The site on the DUF4326 domain-containing protein from Streptomyces posed a mixed chemical problem. Valines, a tyrosine and a tryptophan lay among acidic, basic and neutral polar groups on helices and loops, so a binder had to cover nonpolar surface while replacing the hydrogen bonds that polar groups make with water.

Target sequence: MTSPPARVQRARIKGQPGMPPGAVYVGRPTRWGSPFTVAGAIDNGYAETPEQARAVCTTVFRSWLRGNRDWWMGPKADATRERILAGLPELRGRDLACWCPLPAEGETDHCHAAVLLEIANQPDKQA

Starting antibody Fv: VH: QVQLVQSGAEVKKPGASVKVSCKAFGYTFTDNNMHWVRQAPGQGLEWVGWIIIKEDRTNYAQKFQGRVTMTRDTSISTAYMELSRLRSDDTAVYYCARTLRLFGAAAIWGQGTMVTVSS VL: DIQMTQSPSSVSASVGDRVTIACRASESIPNSLNWYQQRPGKAPQLLIYAASTLESGVPSRFSGSGSGTDFTLTINSLQPEDFATYYCQQYLLAPLTFGGGTKLEIK

Predicted structure:
Amino acid sequence: MTSPPARVQRARIKGQPGMPPGAVYVGRPTRWGSPFTVAGAIDNGYAETPEQARAVCTTVFRSWLRGNRDWWMGPKADATRERILAGLPELRGRDLACWCPLPAEGETDHCHAAVLLEIANQPDKQA
Amino acid sequence: QVQLVQSGAEVKKPGASVKVSCKAFGYTFTDNNMHWVRQAPGQGLEWVGWIIIKEDRTNYAQKFQGRVTMTRDTSISTAYMELSRLRSDDTAVYYCARTLRLFGAAAIWGQGTMVTVSS
Amino acid sequence: DIQMTQSPSSVSASVGDRVTIACRASESIPNSLNWYQQRPGKAPQLLIYAASTLESGVPSRFSGSGSGTDFTLTINSLQPEDFATYYCQQYLLAPLTFGGGTKLEIK
């Protein structure tokens, strides 16, 4: 019996990957990195703290993958979304690593990797 | 002082078009964005769309797509909303409202423009 | 689209009462929620933004709470001038949807 795939936190350890073997790192600069930044959310008045900003960015990333263009539009944005969606099969069943802190037990994971984890593991569906 | 002043009430027949203006005072027009919201008599608030003034870029609620056009003239600090192919259920007060950021809170509202569509 | 469900649709209360109004979003909107007051015949006025931050000049008897999907507007010690309709609105993603409104009637 195997555990469901999980979101894991990458650690900064000199000379080490900082994550379990078999986990996929999905932060920048990989193709999986979110274009929506904590600094951008704060600078545009959608959040006052980094924690609030992570929640906003996670929600916007999910909506953007579904085709929303409010925060970023144009051919480059569309191509970036398409590359991420096309790559989702590579993430299915894999633990996904990001630098974001893990949530406390029972709390929502405000990280783009949690969005990717959810979407990649949906039965025969996109977004 | 910061304020938005809208054009006067309009009475239109079905099938016509209406263009409502919203003139801004007391702030840098191009550093702000404009939303349009309507309210049918006795009903709640309904978002129509927004225009990013600096970029002349719009986003309309789906139900108005193809019938609404939002524009602006930066030389006179004025935003416009034009609604075509009017129907009786377009009868409403139309408000403009300013935000400082793309989707921020709208602390400044115009006085509203009543548009009546009657057969 | 993000649906905003507001309850109750109307409430009657007396001067001095505490009133609460609920607003629920169909998707998470972290704290990107406004509360507006609309007196009869007037444009809406912003009361609260970012779910809990009072707009300048708004009396401290108004407060907002909640995040994510569930939000509450509270009016402590109701005053006669608070007779109005109250709307929540999400402003994270277009369309920037409003709740259906809560009409507050003072007895």
């Amino acid at each position: 019996m195997t555990s469901p795939p999980a979101r894991v936190q990458r650690a900064r350890i000199k000379g080490q990957p900082g994550m379990p073997p078999g986990a996929v790192y999905v932060g920048r600069p990989t193709r999986w990195g979110s274009p929506f930044t904590v600094a951008g959310a704060i600078d545009n008045g959608y959040a006052e703290t980094p924690e609030q900003a992570r929640a906003v960015c996670t929600t916007v990333f999910r909506s953007w993958l579904r085709g929303n263009r409010d925060w970023w539009m144009g051919p480059k944005a569309d191509a970036t979304r398409e590359r991420i969606l096309a790559g989702l099969p590579e993430l299915r069943g894999r633990d996904l690593a990001c630098w974001c802190p893990l949530p406390a037990e029972g709390e929502t994971d405000h990280c783009h990797a949690a969005v990717l984890l959810e979407i990649a593991n949906q039965p025969d569906k996109q977004a | 002082q910061v304020q938005l002043v809208q054009s006067g009430a309009e009475v239109k027949k079905p099938g016509a078009s209406v263009k409502v203006s919203c003139k801004a005072f007391g702030y840098t027009f191009t550093d702000n964005n404009m939303h349009w919201v309507r309210q049918a008599p006795g009903q709640g608030l309904e978002w129509v769309g927004w225009i990013i003034i600096k970029e002349d870029r719009t986003n309309y609620a789906q139900k108005f797509q193809g019938r609404v056009t939002m524009t602006r003239d930066t030389s006179i600090s004025t935003a416009y909303m034009e609604l075509s192919r009017l129907r009786s259920d377009d009868t409403a007060v139309y408000y403009c409202a300013r935000t400082l950021r793309l989707f921020g809170a709208a602390a400044i509202w115009g006085q509203g423009t009543m548009v009546t569509v009657s057969s | 689209d993000i649906q905003m469900t507001q309850s109750p649709s109307s409430v009657s209360a007396s001067v001095g009462d505490r009133v609460t109004i609920a607003c629920r979003a169909s998707e998470s909107i972290p704290n990107s929620l406004n509360w507006y007051q609309q007196r009869p015949g007037k444009a809406p006025q912003l009361l609260i933004y970012a779910a809990s931050t009072l707009e300048s000049g708004v009396p401290s008897r108004f407060s907002g709470s909640g995040s994510g999907t569930d939000f509450t507007l509270t009016i402590n010690s109701l005053q006669p001038e608070d007779f109005a309709t109250y709307y929540c609105q999400q402003y994270l993603l277009a369309p920037l949807t409003f709740g259906g409104g809560t009409k507050l009637e003072i007895k």

All structures and effects described here were computed, and none came from a measurement. Residues are numbered sequentially along each chain; those marked heavy or light belong to the binder, and all others to the target. Each candidate was built on and compared with the template, the best design up to that point.

## Candidate 1

Light S28N was paired with light Y91F. The serine had grazed target Thr59, and the tyrosine had rested against Tyr46. Predicted affinity decreased, and the starting design remained the template. No reliable pose emerged, so the contacts could not show whether the added amide or the missing ring hydroxyl was responsible.

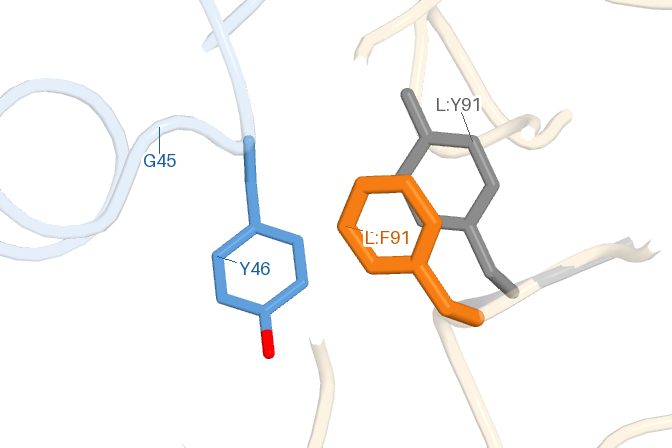
Light Y91F is shown with the old side chain in gray, the new one in orange and target Gly45 and Tyr46 in blue. Each close-up shows one of several predicted models, with close polar atoms joined by dashes; the text counts only contacts that most of the models share.

## Candidate 2

Heavy R101K replaced an arginine that hydrogen-bonded to the backbones of target Asp43 and Asn44 and lay against Asn44 and Gly45. The edit increased predicted affinity and entered the template. Lysine kept only the Asp43 backbone bond and the packing with Asn44, so the contacts did not explain the gain.

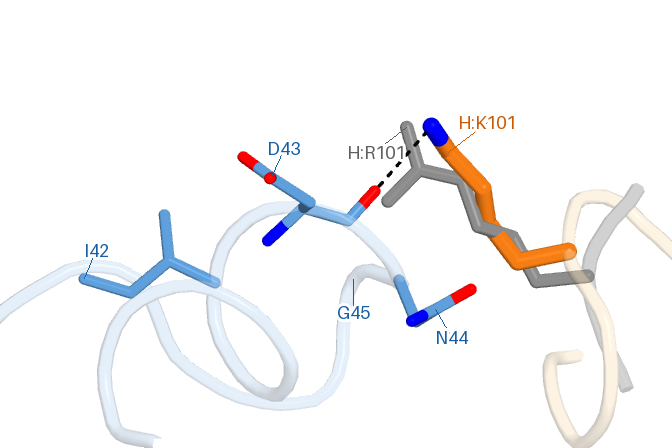
Heavy R101K is shown beside target Ile42, Asp43, Asn44 and Gly45.

## Candidate 3

Light L93G removed a side chain that touched target Ser63. Predicted affinity decreased sharply, and the leucine was retained. The candidate could not be placed with confidence. Glycine offers no side chain for packing and makes a backbone more flexible, either of which may have weakened the contribution of CDR-L3.

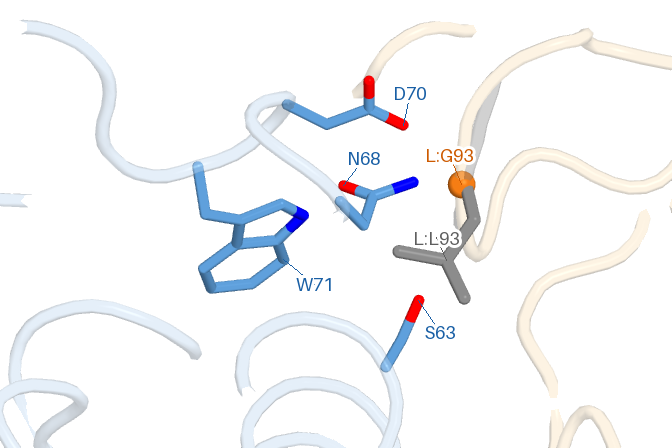
Light L93G is overlaid on the template's pose near target Ser63, Asn68, Asp70 and Trp71.

## Candidate 4

Light N31D and light S32R put opposite charges into CDR-L1. Both original residues had brushed target Tyr46, and the asparagine also skimmed Ala47, Gln52 and Val56. A large decrease in predicted affinity followed, and neither edit was kept. The pose was uncertain, but the partly nonpolar surface may have tolerated charge or added bulk poorly.

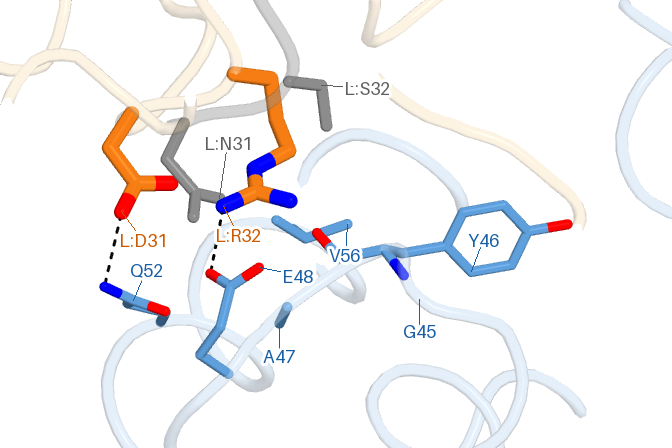
Light N31D and S32R appear with target Gly45, Tyr46, Ala47, Glu48, Gln52 and Val56.

## Candidate 5

Heavy F103K accompanied light A94F. The phenylalanine had packed against target Tyr46 and made a backbone hydrogen bond to it, while the alanine's backbone bonded to Asp70. Predicted affinity was essentially unchanged, and the template stood.

Heavy Lys103 touched Gly45 and formed a backbone-to-backbone bond with Asn44. Light Phe94 kept the Asp70 bond and added packing there, but heavy Asn59 lost its own bond to Asp70. These gains and losses may have cancelled.

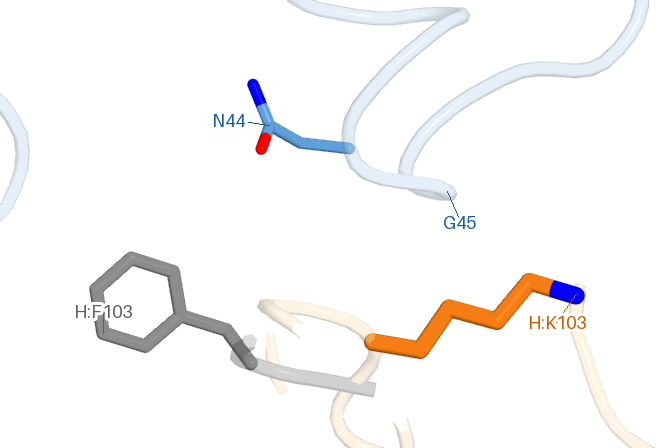
Heavy F103K is shown near target Asn44 and Gly45, with the old binder superimposed on the new pose.

## Candidate 6

Heavy F103K was next combined with light S28N, replacing the phenylalanine at target Tyr46 and the serine at the edge of Thr59. Predicted affinity increased, and both edits were carried forward.

Light Asn28 made a backbone hydrogen bond to Thr59, whereas heavy Lys103 had no stable partner. Light Leu93 gained packing with Val60 and light Ala94 a backbone bond to Asn68, although heavy Lys101 lost its Asp43 bond. Closer seating of the light chain may have accounted for the gain, but neither edit was tested alone.

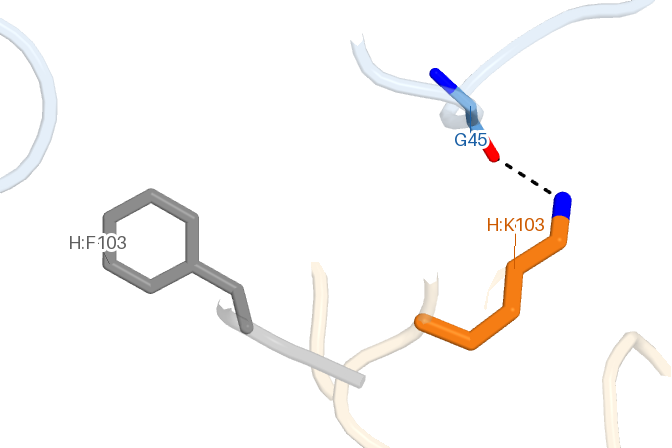
Heavy F103K is shown near target Gly45, with the old binder superimposed on the new pose.

## Candidate 7

Light L92D replaced a leucine nestled among target Tyr46, Val56, Thr59 and Val60, with its backbone bonded to Trp71. Predicted affinity decreased steeply, so the edit was dropped. No dependable pose was obtained. Aspartate resembles leucine in shape, but stripping water from its charge in this largely nonpolar patch was probably costly.

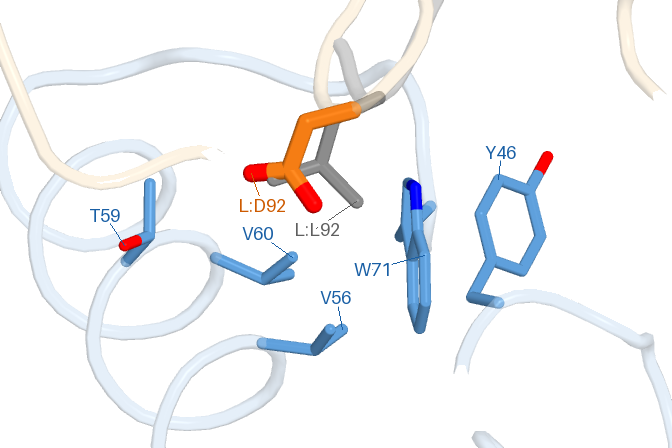
Light L92D is overlaid on the template's pose among target Tyr46, Val56, Thr59, Val60 and Trp71.

## Candidate 8

Light L92D and light L93M changed that same leucine and its neighbor, which contacted target Val60 and Ser63. The pair greatly decreased predicted affinity and was discarded. The binding geometry again went unresolved. Because the aspartate alone had caused a large loss, little could be inferred about methionine.

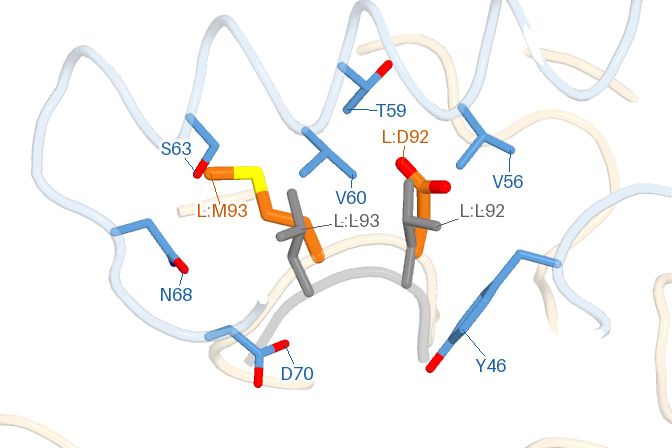
Light L92D and L93M are overlaid on the template's pose near target residues including Tyr46, Val56, Val60 and Ser63.

## Candidate 9

Heavy N59Y and heavy G104R enlarged two residues. The asparagine had only just reached target Asp70, and the glycine had no consistent contact. Predicted affinity increased markedly, making this candidate the template.

Heavy Tyr59 hydrogen-bonded to Asn68 and lay against Arg69 and Asp70. Heavy Arg104 formed a salt bridge with Asp70 and a hydrogen bond to Tyr46. The longer side chains probably helped by reaching polar partners across a gap, though their separate contributions were unknown.

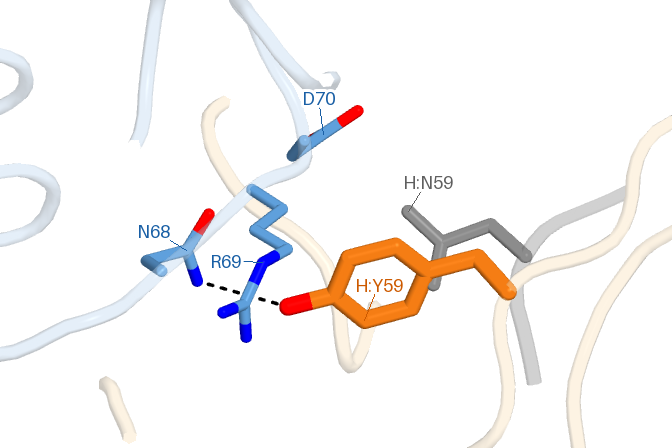
Heavy N59Y is shown with target Asn68, Arg69 and Asp70.

## Candidate 10

Light N28M and light P30V replaced an asparagine with a backbone bond to target Thr59 and a proline resting on Ala55 and Val56. The result was an increase in predicted affinity, and both joined the template.

Light Met28 preserved the backbone bond and reached Ala55 and His110, while light Val30 contacted Gln52 and Val56. Heavy Leu102 gained packing with Asn44, and heavy Lys103 lost a bond it had by then formed to the Gly45 backbone. Broader nonpolar coverage of the helix was a plausible reason for the pair's benefit.

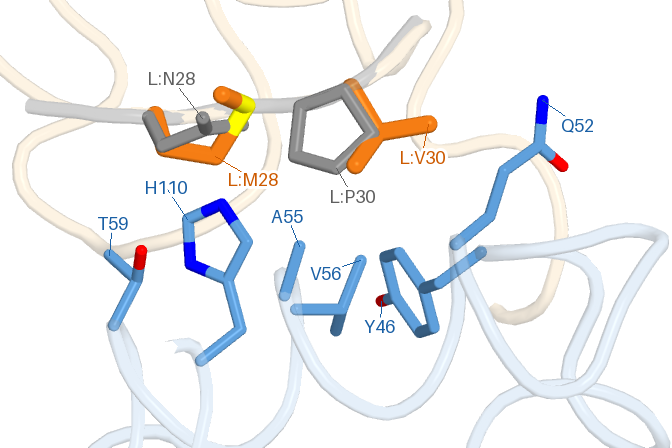
Light N28M and P30V appear with target Tyr46, Gln52, Ala55, Val56, Thr59 and His110.

## Candidate 11

Heavy Y59E and light L92F altered the tyrosine alongside target Asn68, Arg69 and Asp70 and the leucine in the patch around Tyr46 and Val60. Predicted affinity decreased substantially, leaving the template in place. No trustworthy pose was available to separate two possible causes: glutamate may have repelled Asp70, or phenylalanine may have crowded the patch.

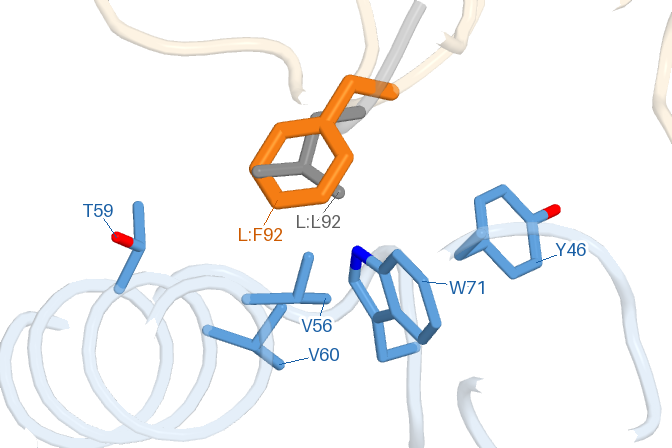
Light L92F is shown among target Tyr46, Val56, Thr59, Val60 and Trp71.

## Candidate 12

Heavy L102T and light L93Y replaced two leucines, the first touching target Asn44 and the second Thr59, Val60 and Ser63. There was a large decrease in predicted affinity, and both leucines stayed.

Heavy Thr102 contacted Gly45, and light Tyr93 bonded to the Thr59 backbone while touching Ser63 and Asn68. Heavy Arg104 and light Val30 gained packing, but heavy Tyr59 lost its packing with Arg69 and Asp70, as did light Met28 with Ala55. The bulky new ring may have shifted the interface, although its effect was not isolated.

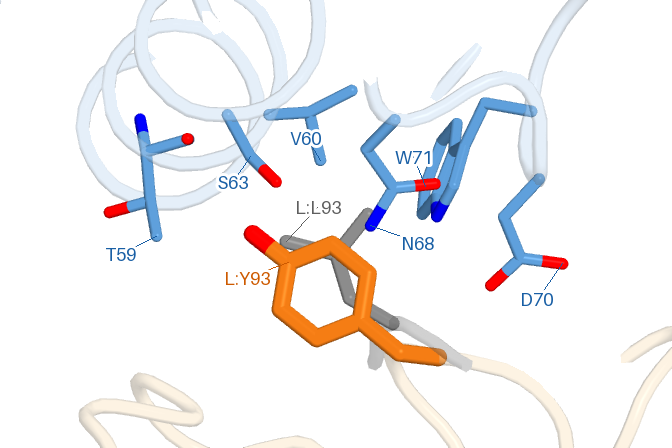
Light L93Y is shown with target Thr59, Val60, Ser63, Asn68, Asp70 and Trp71.

## Candidate 13

Light A94R replaced an alanine that touched target Asp70 and made backbone bonds to Asn68 and Asp70. This decreased predicted affinity and was not adopted.

Arginine preserved those contacts and added a salt bridge to Asp70 and a bond to its backbone. However, packing disappeared between heavy Arg57 and target Met73, heavy Tyr59 and target Arg69, and light Leu93 and target Ser63. Accommodating the long side chain apparently cost more than its new bonds returned.

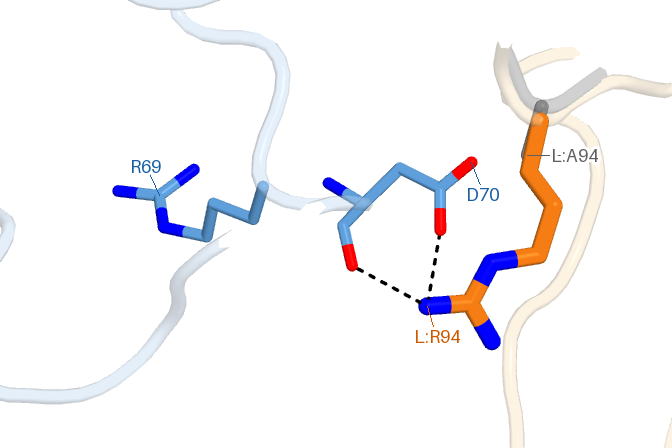
Light A94R is shown beside target Arg69 and Asp70.

## Candidate 14

Heavy L102N exchanged the leucine against target Asn44 for a polar residue of similar size. Predicted affinity held about level, and the template was retained. The asparagine made no lasting contact, suggesting that the leucine's packing had contributed little.

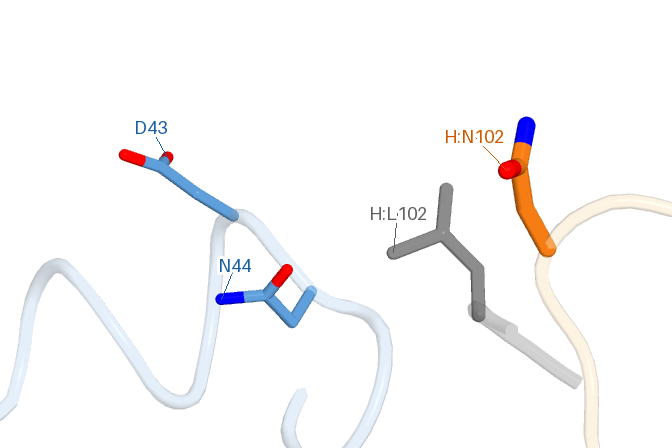
Heavy L102N is shown beside target Asp43 and Asn44.

## Final design and site preferences

Candidate 10 was the best design overall, with predicted affinity far above that of the start. It carried heavy N59Y, R101K, F103K and G104R, together with light S28M (by way of asparagine) and P30V, and its interface was modelled with confidence.

Final sequence: VH: QVQLVQSGAEVKKPGASVKVSCKAFGYTFTDNNMHWVRQAPGQGLEWVGWIIIKEDRTYYAQKFQGRVTMTRDTSISTAYMELSRLRSDDTAVYYCARTLKLKRAAAIWGQGTMVTVSS VL: DIQMTQSPSSVSASVGDRVTIACRASEMIVNSLNWYQQRPGKAPQLLIYAASTLESGVPSRFSGSGSGTDFTLTINSLQPEDFATYYCQQYLLAPLTFGGGTKLEIK

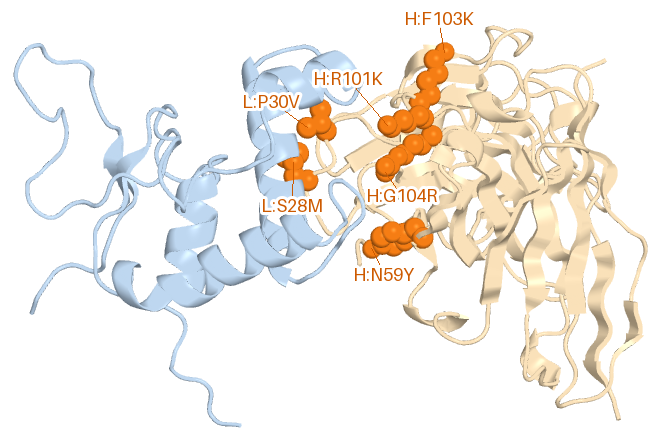
The final complex is shown with the target in pale blue, the binder in pale orange and side chains that differ from the start as orange spheres.

The predictions favored aliphatic side chains against the target helix: leucine at light 92 and 93 around Val56, Thr59, Val60 and Ser63, extended by the pair of light Met28 and light Val30. Light Tyr91 rested on target Tyr46. At the polar loop spanning Asn68 to Asp70, they favored heavy Tyr59 and heavy Arg104 together, which supplied packing, hydrogen bonds and a complementary charge, beside a small light Ala94 that bonded through its backbone. Heavy 102 was more permissive.

The predictions argued against aspartate at light 92, glycine at light 93 and arginine at light 94. Paired edits cast less certain doubt on charges at light 31 and 32, phenylalanine at light 91, aromatic rings at light 92 or 93, and glutamate at heavy 59. New contacts tended to be favored when they left the existing packing on the helix and loop intact.